# Tuning a nanobody against a sulfur carrier protein

The target is the molybdopterin synthase sulfur carrier subunit from Bacteroidota.

Target sequence: MKINILAFGIAREIMGKQEFTLDIPSQSKVQDLLMMLENQFPKFKDLASKTIALNEEYVKMDREINPNDEIAIIPPVSGG

Starting nanobody, numbered sequentially along the chain: EVQLVESGGGLVQAGGSLRLSCVASGITRGPKLQAWYRQPPGNERDWVATIYMEYGEQADSVKGRFTVSRDNAKNTLYLQMNSLEPEDTATYYCWDRRNKIWGQGTLVTVSS

Computed backbone of the complex, before any changes:
């Protein structure tokens, strides 16, 4: 299934672009997506934490992804 | 009808500060990805900053000097500009990704 990725800050730098489409297995969850991204972009696992929004709603790792969902990867805010 | 109106531009000396505002009207849903761009005289429009939900980020050329923020209760996008340099002289525009619209722009002139 096709999904849209928005990457910000260090996540954008690691993946090389801010917005792109991925094709992922059907019935994938957020955790499955993150594991796939870590395999493709090894530095991605070095982020201290990641905040994930699905269609502009903050979600947890077990959230199921649907076709054409927009997933935003928001790096931690440092210096708070 | 959705409209974006920028304000807060003006003439300022180098090293000074300005705060730009972009008021959105006709927005029927919560905040989306919004951005600031600028167009220096005789040049292309350049990306300055983006805000998505509560997360803001700025272009490397203005990082540490400019901060994007938003007040959702007022439907207002802000750009705090500090340590201004003559190279920051431009017309500043706000952009709303959901509606694909630009504001009219506000001129910022930084004198040396």
């Amino acid at each position: 299934m096709k999904i849209n990725i928005l990457a910000f800050g260090i996540a954008r730098e690691i993946m090389g672009k801010q917005e792109f489409t991925l094709d992922i297995p059907s019935q994938s969850k957020v955790q499955d997506l993150l594991m796939m991204l870590e395999n493709q972009f090894p530095k991605f696992k070095d982020l201290a934490s990641k905040t994930i929004a699905l269609n502009e709603e903050y979600v947890k790792m077990d959230r199921e992804i649907n076709p054409n969902d927009e997933i935003a990867i928001i790096p931690p805010v440092s210096g708070g | 009808e959705v409209q974006l109106v920028e304000s807060g531009g003006g003439l300022v000396q180098a090293g000074g500060s300005l705060r730009l505002s972009c008021v959105a009207s006709g927005i029927t849903r919560g905040p989306k990805l919004q951005a600031w761009y600028r167009q220096p005289p005789g040049n292309e429009r350049d990306w300055v900053a983006t805000i998505y939900m509560e997360y803001g980020e700025q272009a490397d050329s203005v990082k540490g000097r400019f901060t994007v923020s938003r007040d959702n209760a007022k439907n207002t996008l802000y750009l705090q500009m500090n340590s201004l340099e003559p190279e920051d002289t431009a017309t500043y525009y706000c952009w709303d990704r959901r509606n694909k619209i630009w504001g009219q722009g506000t001129l910022v002139t930084v004198s040396s």

All structures and effects on binding described here are computed predictions, not laboratory measurements.

## The acidic rim

The first design makes the binder swaps Lys32→Arg, Met53→Phe and Arg97→Thr. Lys32 starts out salt-bridged to target Glu56, Met53 rests against target Ala53, Glu56 and Tyr58, and Arg97 pairs with target Glu19 and Glu70.

Introduced together, the swaps are a predicted setback for binding, so the starting nanobody remains the baseline, the best design so far. Arg32 turns from Glu56 to Glu19 and Glu70, Phe53 loses Ala53, and Thr97 finds no lasting partner. Leaving fewer of the target's acids paired may be the cost.

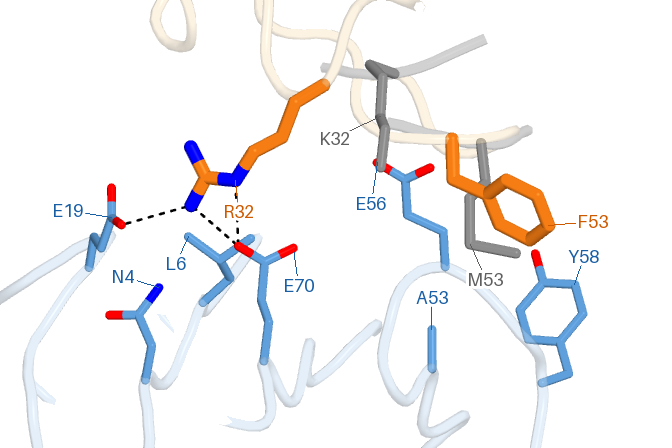
Lys32→Arg and Met53→Phe near target Glu19, Glu56, Tyr58 and Glu70, with old side chains gray, new ones orange and target residues blue. Each close-up shows one of several predicted models, with close polar atoms joined by dashes; the text counts only contacts that most of the models share.

## CDR2 and the hydrophobic patch

Next come Tyr52→Phe, Glu54→Met and Tyr55→Leu in the binder's CDR2 loop. On the target, Tyr52 covers Leu6, Phe8, Glu56, Ala72 and Ile74, while Glu54 hydrogen-bonds to Tyr58. Tyr55 lies against target Phe8, Ile74, Pro75 and Val77 and bonds to the Gly9 backbone.

The computed change in binding is a large decrease. No reliable bound arrangement emerges, so contacts cannot tell us which swap is responsible.

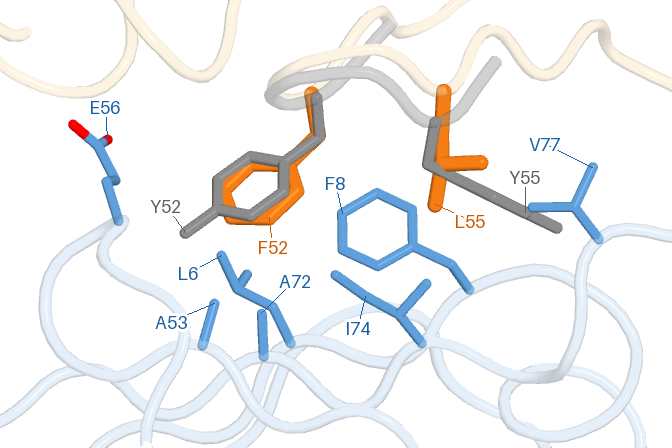
Tyr52→Phe and Tyr55→Leu with target Leu6, Phe8, Ile74 and Val77.

Another design pairs Tyr52→Leu with Glu57→Leu. Binder Tyr52 sits on the hydrophobic strands, while binder Glu57 touches target Phe8, bonds to the Gly9 backbone and forms a salt bridge with Arg12.

Predicted binding after these swaps is much weaker, and the nanobody's position becomes uncertain. Leucine offers neither a ring nor a charge, which suggests that hydrophobicity alone is not enough.

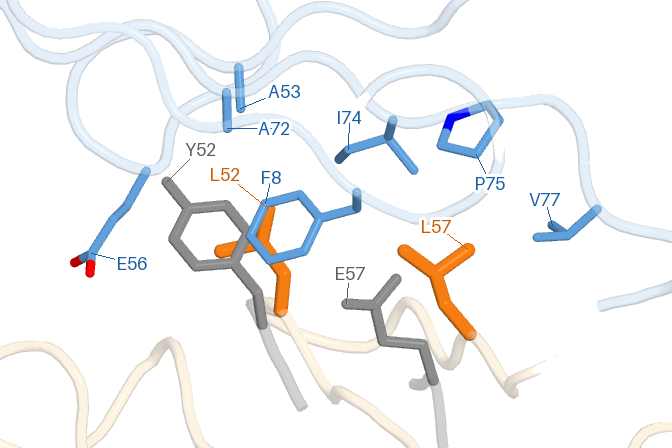
Tyr52→Leu and Glu57→Leu beside target Phe8, Ala72 and Ile74.

Leu33→Ile, Tyr52→Trp and Glu57→Arg all replace binder residues that touch target Phe8.

Placed in the baseline, they seem highly unfavorable to modelled binding. The complex has no dependable geometry. Plausibly, Arg57 repels target Arg12 or tryptophan crowds the tyrosine's site, but neither effect is isolated.

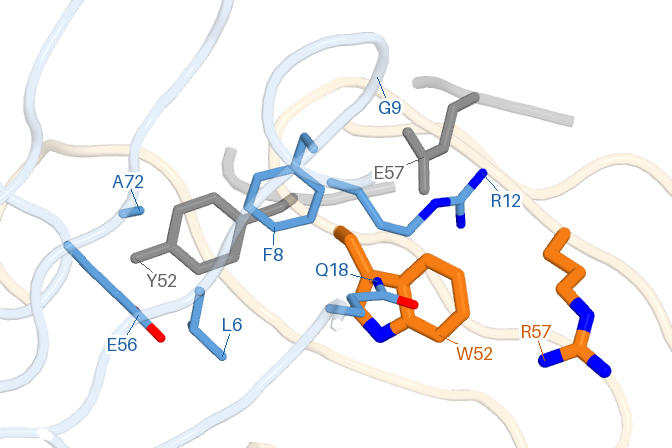
Tyr52→Trp and Glu57→Arg near target Phe8, Gly9 and Arg12.

Leu33→Ile appears again, now with Tyr52→Arg and Tyr55→Glu. The original binder residues surround target Phe8, and both tyrosines also reach Ile74.

This combination seems to hurt predicted binding badly, leaving no convincing fit. Burying charges against a nonpolar surface means stripping away their water, a likely penalty here.

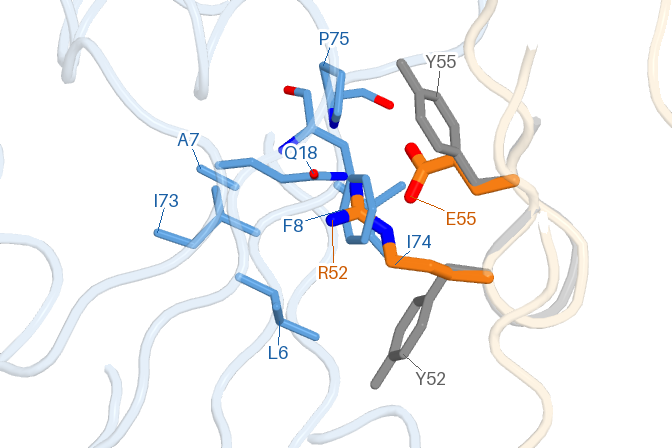
Tyr52→Arg and Tyr55→Glu, overlaid on the baseline's pose, with target Leu6, Phe8, Ile74 and Pro75.

The next swaps are Met53→Val, Tyr55→Val and Glu57→Tyr. In the baseline, these binder residues meet target Tyr58, Pro75 and Arg12, respectively, among other neighbors.

In this binder, the set is a major setback for expected binding. The nanobody cannot be placed with confidence. Valine may be too short to stand in for Tyr55, and Tyr57 cannot supply a salt bridge.

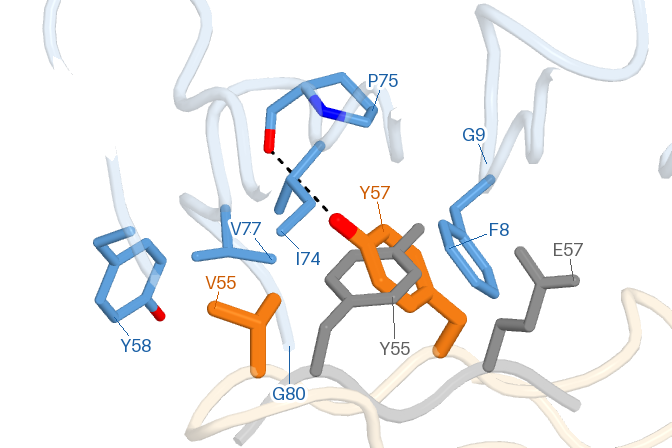
Glu57→Tyr and Tyr55→Val with target Phe8, Gly9, Pro75 and Val77.

Lys32→Trp, Met53→Ile and Tyr55→Ile follow. Binder Lys32 and Met53 both contact target Glu56, and Tyr55 spans the surface from target Phe8 to Val77.

Computed binding shows a steep decrease, again without a trustworthy pose. Every design so far that lacks a ring at binder position 55 ends this way, hinting that a broad, flat side chain matters there.

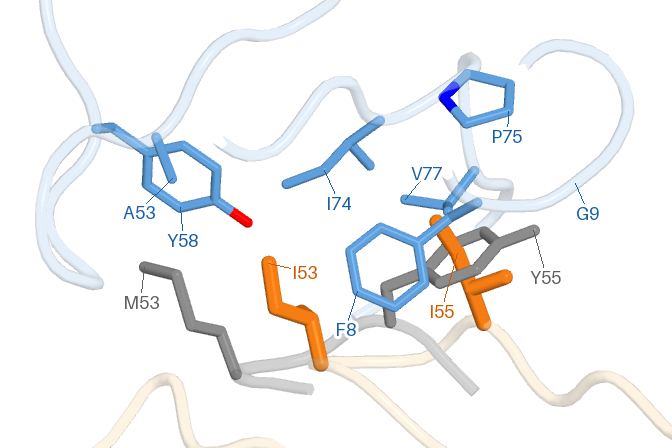
Tyr55→Ile and Met53→Ile near target Phe8, Ala53, Tyr58 and Ile74.

Tyr52→His and Glu54→Asn alter the binder's ring on the hydrophobic strands and its hydrogen-bond partner for target Tyr58.

Binding afterward is predicted to be weaker. His52 keeps only target Phe8, and Asn54 holds no consistent contact. Reduced coverage of the strands and the missing bond to Tyr58 could both contribute.

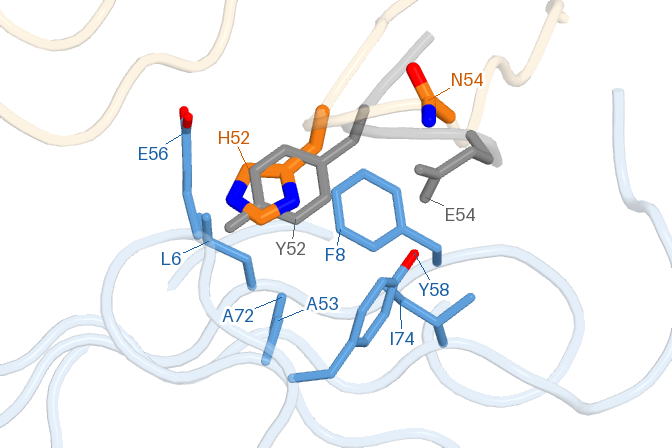
Tyr52→His and Glu54→Asn with target Leu6, Phe8, Tyr58 and Ile74.

Thr50→Trp enlarges a binder residue that only grazes target Phe8 and Gln18. Alongside it, Tyr55→Phe removes the hydroxyl from the residue bonded to target Gly9.

The pair appears unfavorable to predicted binding. Trp50 does reach Phe8, but Phe55 now leans on target Tyr58 and Ile74, giving up Phe8, Gly9, Pro75 and Val77. Binder Met53 also leaves target Ala53. The added packing apparently fails to repay those losses.

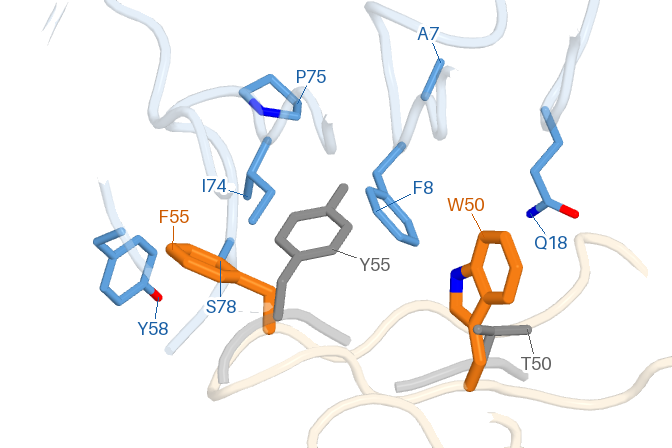
Tyr55→Phe and Thr50→Trp beside target Phe8, Gln18, Tyr58 and Ile74.

## Around target Phe8 and Tyr58

Still working from the starting nanobody, the next design combines Leu33→Trp and Met53→Ile. Binder Leu33 touches only target Phe8, while Met53 lies against target Ala53, Glu56 and Tyr58.

These swaps seem to help predicted binding, and both enter the baseline. Trp33 spreads across target Leu6, Phe8 and Glu19, and Ile53 keeps Glu56 and Tyr58. Binder Arg29 gains a salt bridge to target Glu56, although Glu54 loses its bond to target Tyr58 and Arg97 its bridge to target Glu70. Tryptophan's broad face is a plausible source of the gain, but the swaps are not tested separately.

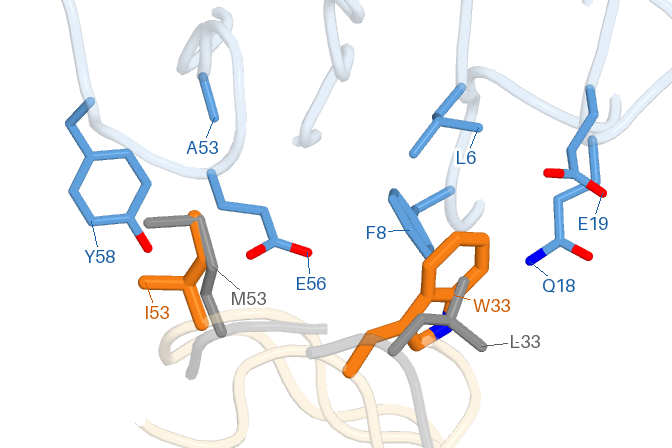
Met53→Ile and Leu33→Trp with target Leu6, Phe8, Glu19 and Tyr58.

Onto this baseline go Tyr52→Val, Tyr55→Pro and Glu57→Asp. The binder's tyrosines still cover target Phe8 and Ile74, and its Glu57 holds target Gly9 and Arg12.

Together they are a severe setback for modelled binding, with no clear docking position. Losing both rings probably removes much of the packing, and proline may also distort the loop.

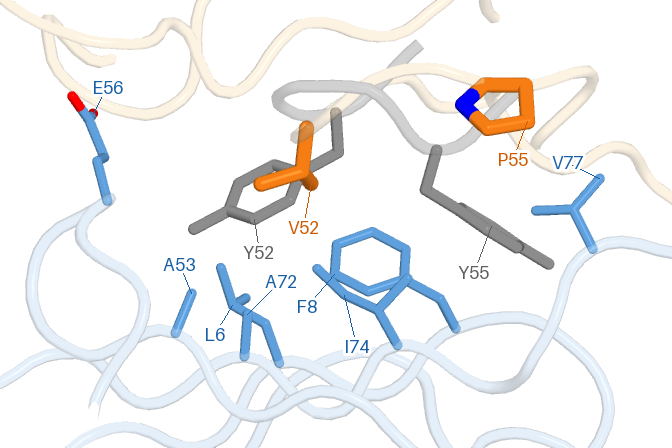
Tyr52→Val and Tyr55→Pro near target Leu6, Phe8, Ile74 and Val77.

Tyr55→His and Arg97→Ser change the binder ring that reaches target Val77 and the arginine paired with target Glu19.

The predicted effect on binding is a decrease. His55 retains target Phe8, Ile74 and Pro75 but misses Val77, and Ser97 disengages. Binder Lys32 shifts toward target Leu6, Glu19 and Glu70, while Arg29 loses its bridge to target Glu56. As in the first design, position 32 seems to cover for the missing arginine at the expense of Glu56.

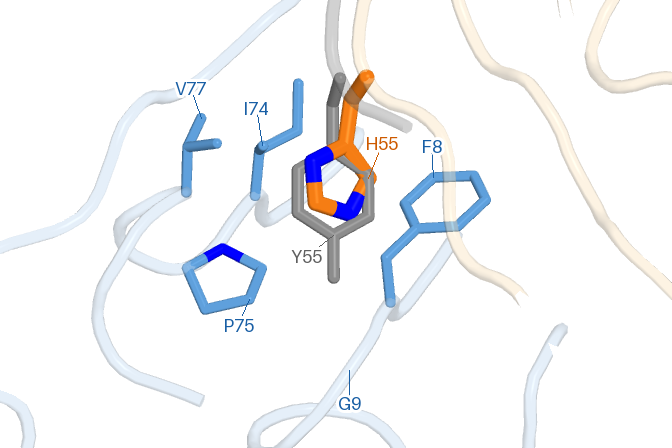
Tyr55→His with target Phe8, Gly9, Ile74, Pro75 and Val77.

Now consider Arg29→Ser, Pro31→Asn and Glu54→Asp. Binder Arg29 bonds to the backbone of target Asn55 and pairs with Glu56. Pro31 has no regular partner, and Glu54 only brushes target Tyr58.

Computed binding after these swaps is stronger, and all three are carried forward. Asp54 rests against Tyr58 and restores the hydrogen bond, while neither Ser29 nor Asn31 stays in contact with the target. The shorter acid may position its carboxylate better, though the other swaps could contribute through loop shape.

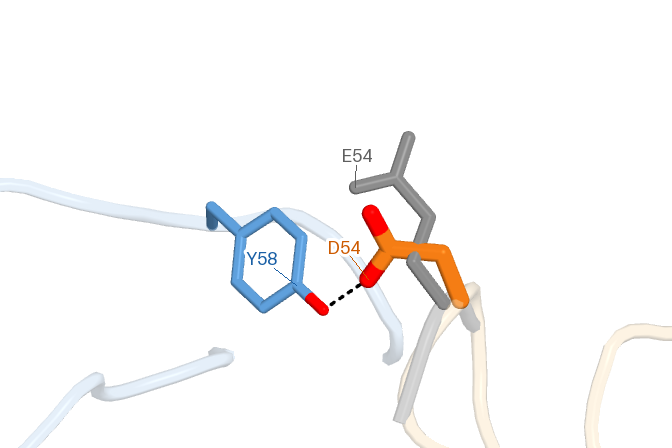
Glu54→Asp beside target Tyr58.

## CDR1, CDR3 and target Glu56

The following design carries Lys32→Ser, Trp33→His and Tyr52→His. Binder Lys32 leans on target Glu56, while Trp33 and Tyr52 share target Leu6 and Phe8.

In the updated baseline, the set looks unfavorable to predicted binding. Both histidines touch Phe8, but neither reaches Leu6. His52 keeps target Ala72 and loses Ile74, His33 makes a backbone hydrogen bond with Glu56, and Ser32 only skims that residue. Binder Arg97 replaces Arg98 at target Glu70. Smaller, more polar rings probably cover the strands less well.

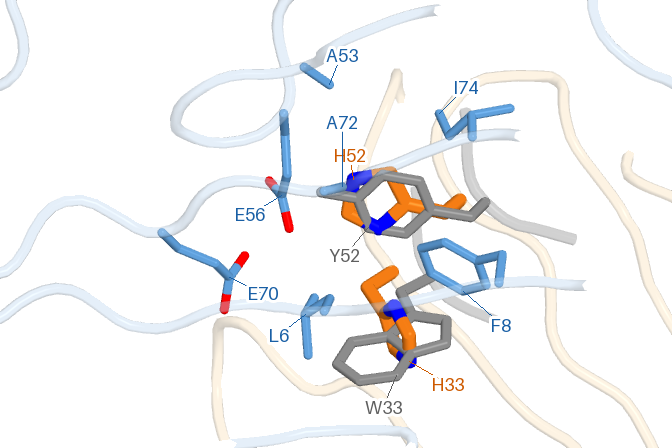
Tyr52→His and Trp33→His near target Leu6, Phe8, Glu56 and Ala72.

Trp33→Thr and Arg97→Asn replace the binder's ring over target Leu6 and Phe8 and its salt bridge to target Glu19.

The swaps seem to hurt expected binding greatly. Thr33 hydrogen-bonds to target Glu56, and Asn97 has no stable contact. Binder Tyr52 leaves Leu6 for target Ala53 and the Glu56 backbone, while Arg98 loses target Glu70. New hydrogen bonds appear to be poor compensation for the lost packing and charge pairing.

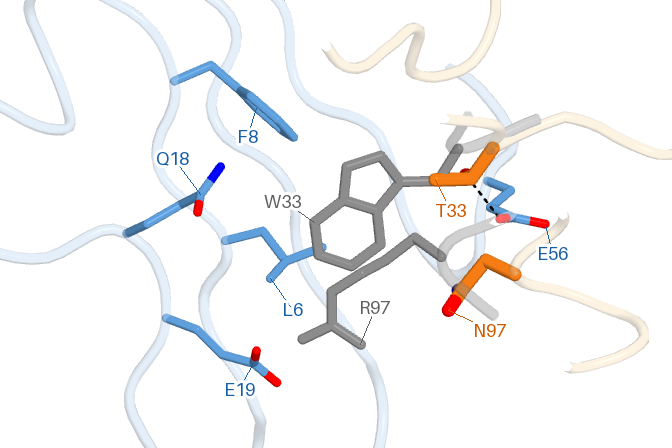
Trp33→Thr and Arg97→Asn with target Leu6, Phe8, Glu19 and Glu56.

Trp33→Ser replaces the same ring, this time with Ile53→Tyr at the binder position facing target Glu56 and Tyr58.

Introduced here, the pair is a large predicted setback for binding. The nanobody shifts, with Ser33, Tyr52 and Tyr53 all hydrogen-bonding to Glu56 through backbone atoms on one side or the other. Binder Asp54 lets go of target Tyr58, and Arg98 of target Glu70. Histidine, threonine and serine at position 33 all accompany losses, supporting the idea that tryptophan helps anchor the interface.

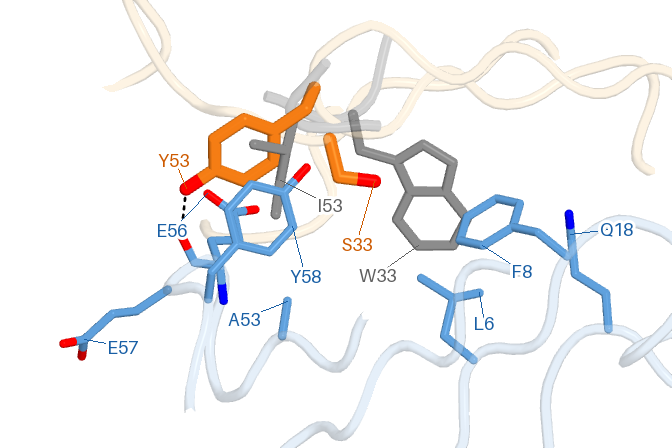
Ile53→Tyr and Trp33→Ser near target Leu6, Phe8, Glu56 and Tyr58.

Lys32→Gly, Arg98→Asn and Lys100→Asp each remove a positive charge from the binder. Lys32 rests on target Glu56, Arg98 bridges to target Glu56 and Glu70, and Lys100 has no persistent contact.

The modelled change in binding is an increase, and this becomes the baseline. Gly32 hardly meets Glu56, but Asn98 hydrogen-bonds to it, and binder Asn31 settles against it and bonds to its backbone. Trp33 trades target Glu19 for Gln18. Glycine may give CDR1 the freedom to bring Asn31 in, although the credit belongs to the swaps as a group.

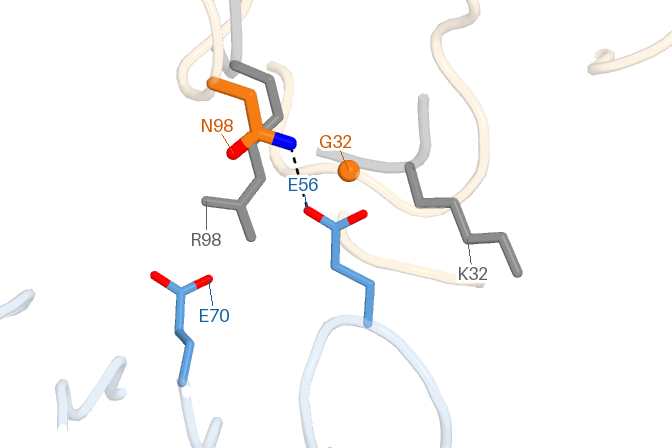
Arg98→Asn and Lys32→Gly with target Glu56 and Glu70.

## The whole interface

That design is the best overall, with a confidently modelled interface and far better predicted binding than the start. It carries Arg29→Ser, Pro31→Asn, Lys32→Gly, Leu33→Trp, Met53→Ile, Glu54→Asp, Arg98→Asn and Lys100→Asp.

Final sequence: EVQLVESGGGLVQAGGSLRLSCVASGITSGNGWQAWYRQPPGNERDWVATIYIDYGEQADSVKGRFTVSRDNAKNTLYLQMNSLEPEDTATYYCWDRNNDIWGQGTLVTVSS

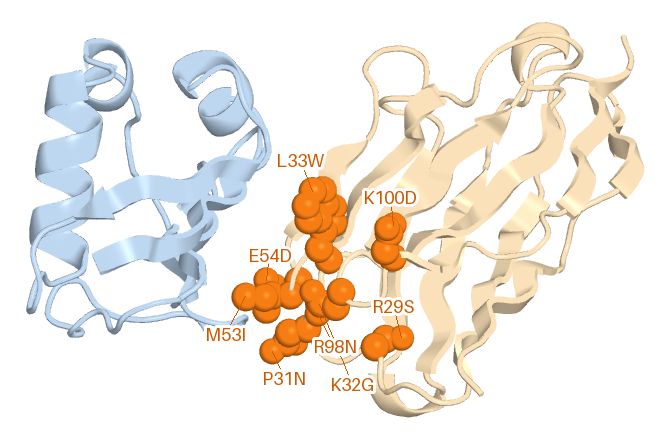
The final complex, with the target pale blue, the binder pale orange and side chains that differ from the start as orange spheres.

The predictions favor an aromatic core of binder Trp33, Tyr52 and Tyr55, gathered around target Phe8 and extending over Leu6, Ile74, Pro75 and Val77. Beside it, they favor binder Ile53 and the short acid Asp54 against target Tyr58, binder Glu57 at target Gly9 and Arg12, and binder Arg97 at target Glu19 and Glu70. Target Glu56 appears well served by neutral hydrogen-bond partners, binder Asn31 and Asn98, with glycine at position 32.

Because every design changes several residues, these preferences remain inferences. The predictions argue most strongly against nonaromatic residues at binder positions 52 and 55, small polar ones at 33, and replacing Glu57. Designs that drop Arg97 or put other rings in place of the tyrosines also fare worse. The favored approach is to keep those anchors, cover the hydrophobic strands broadly and adjust the polar residues around them.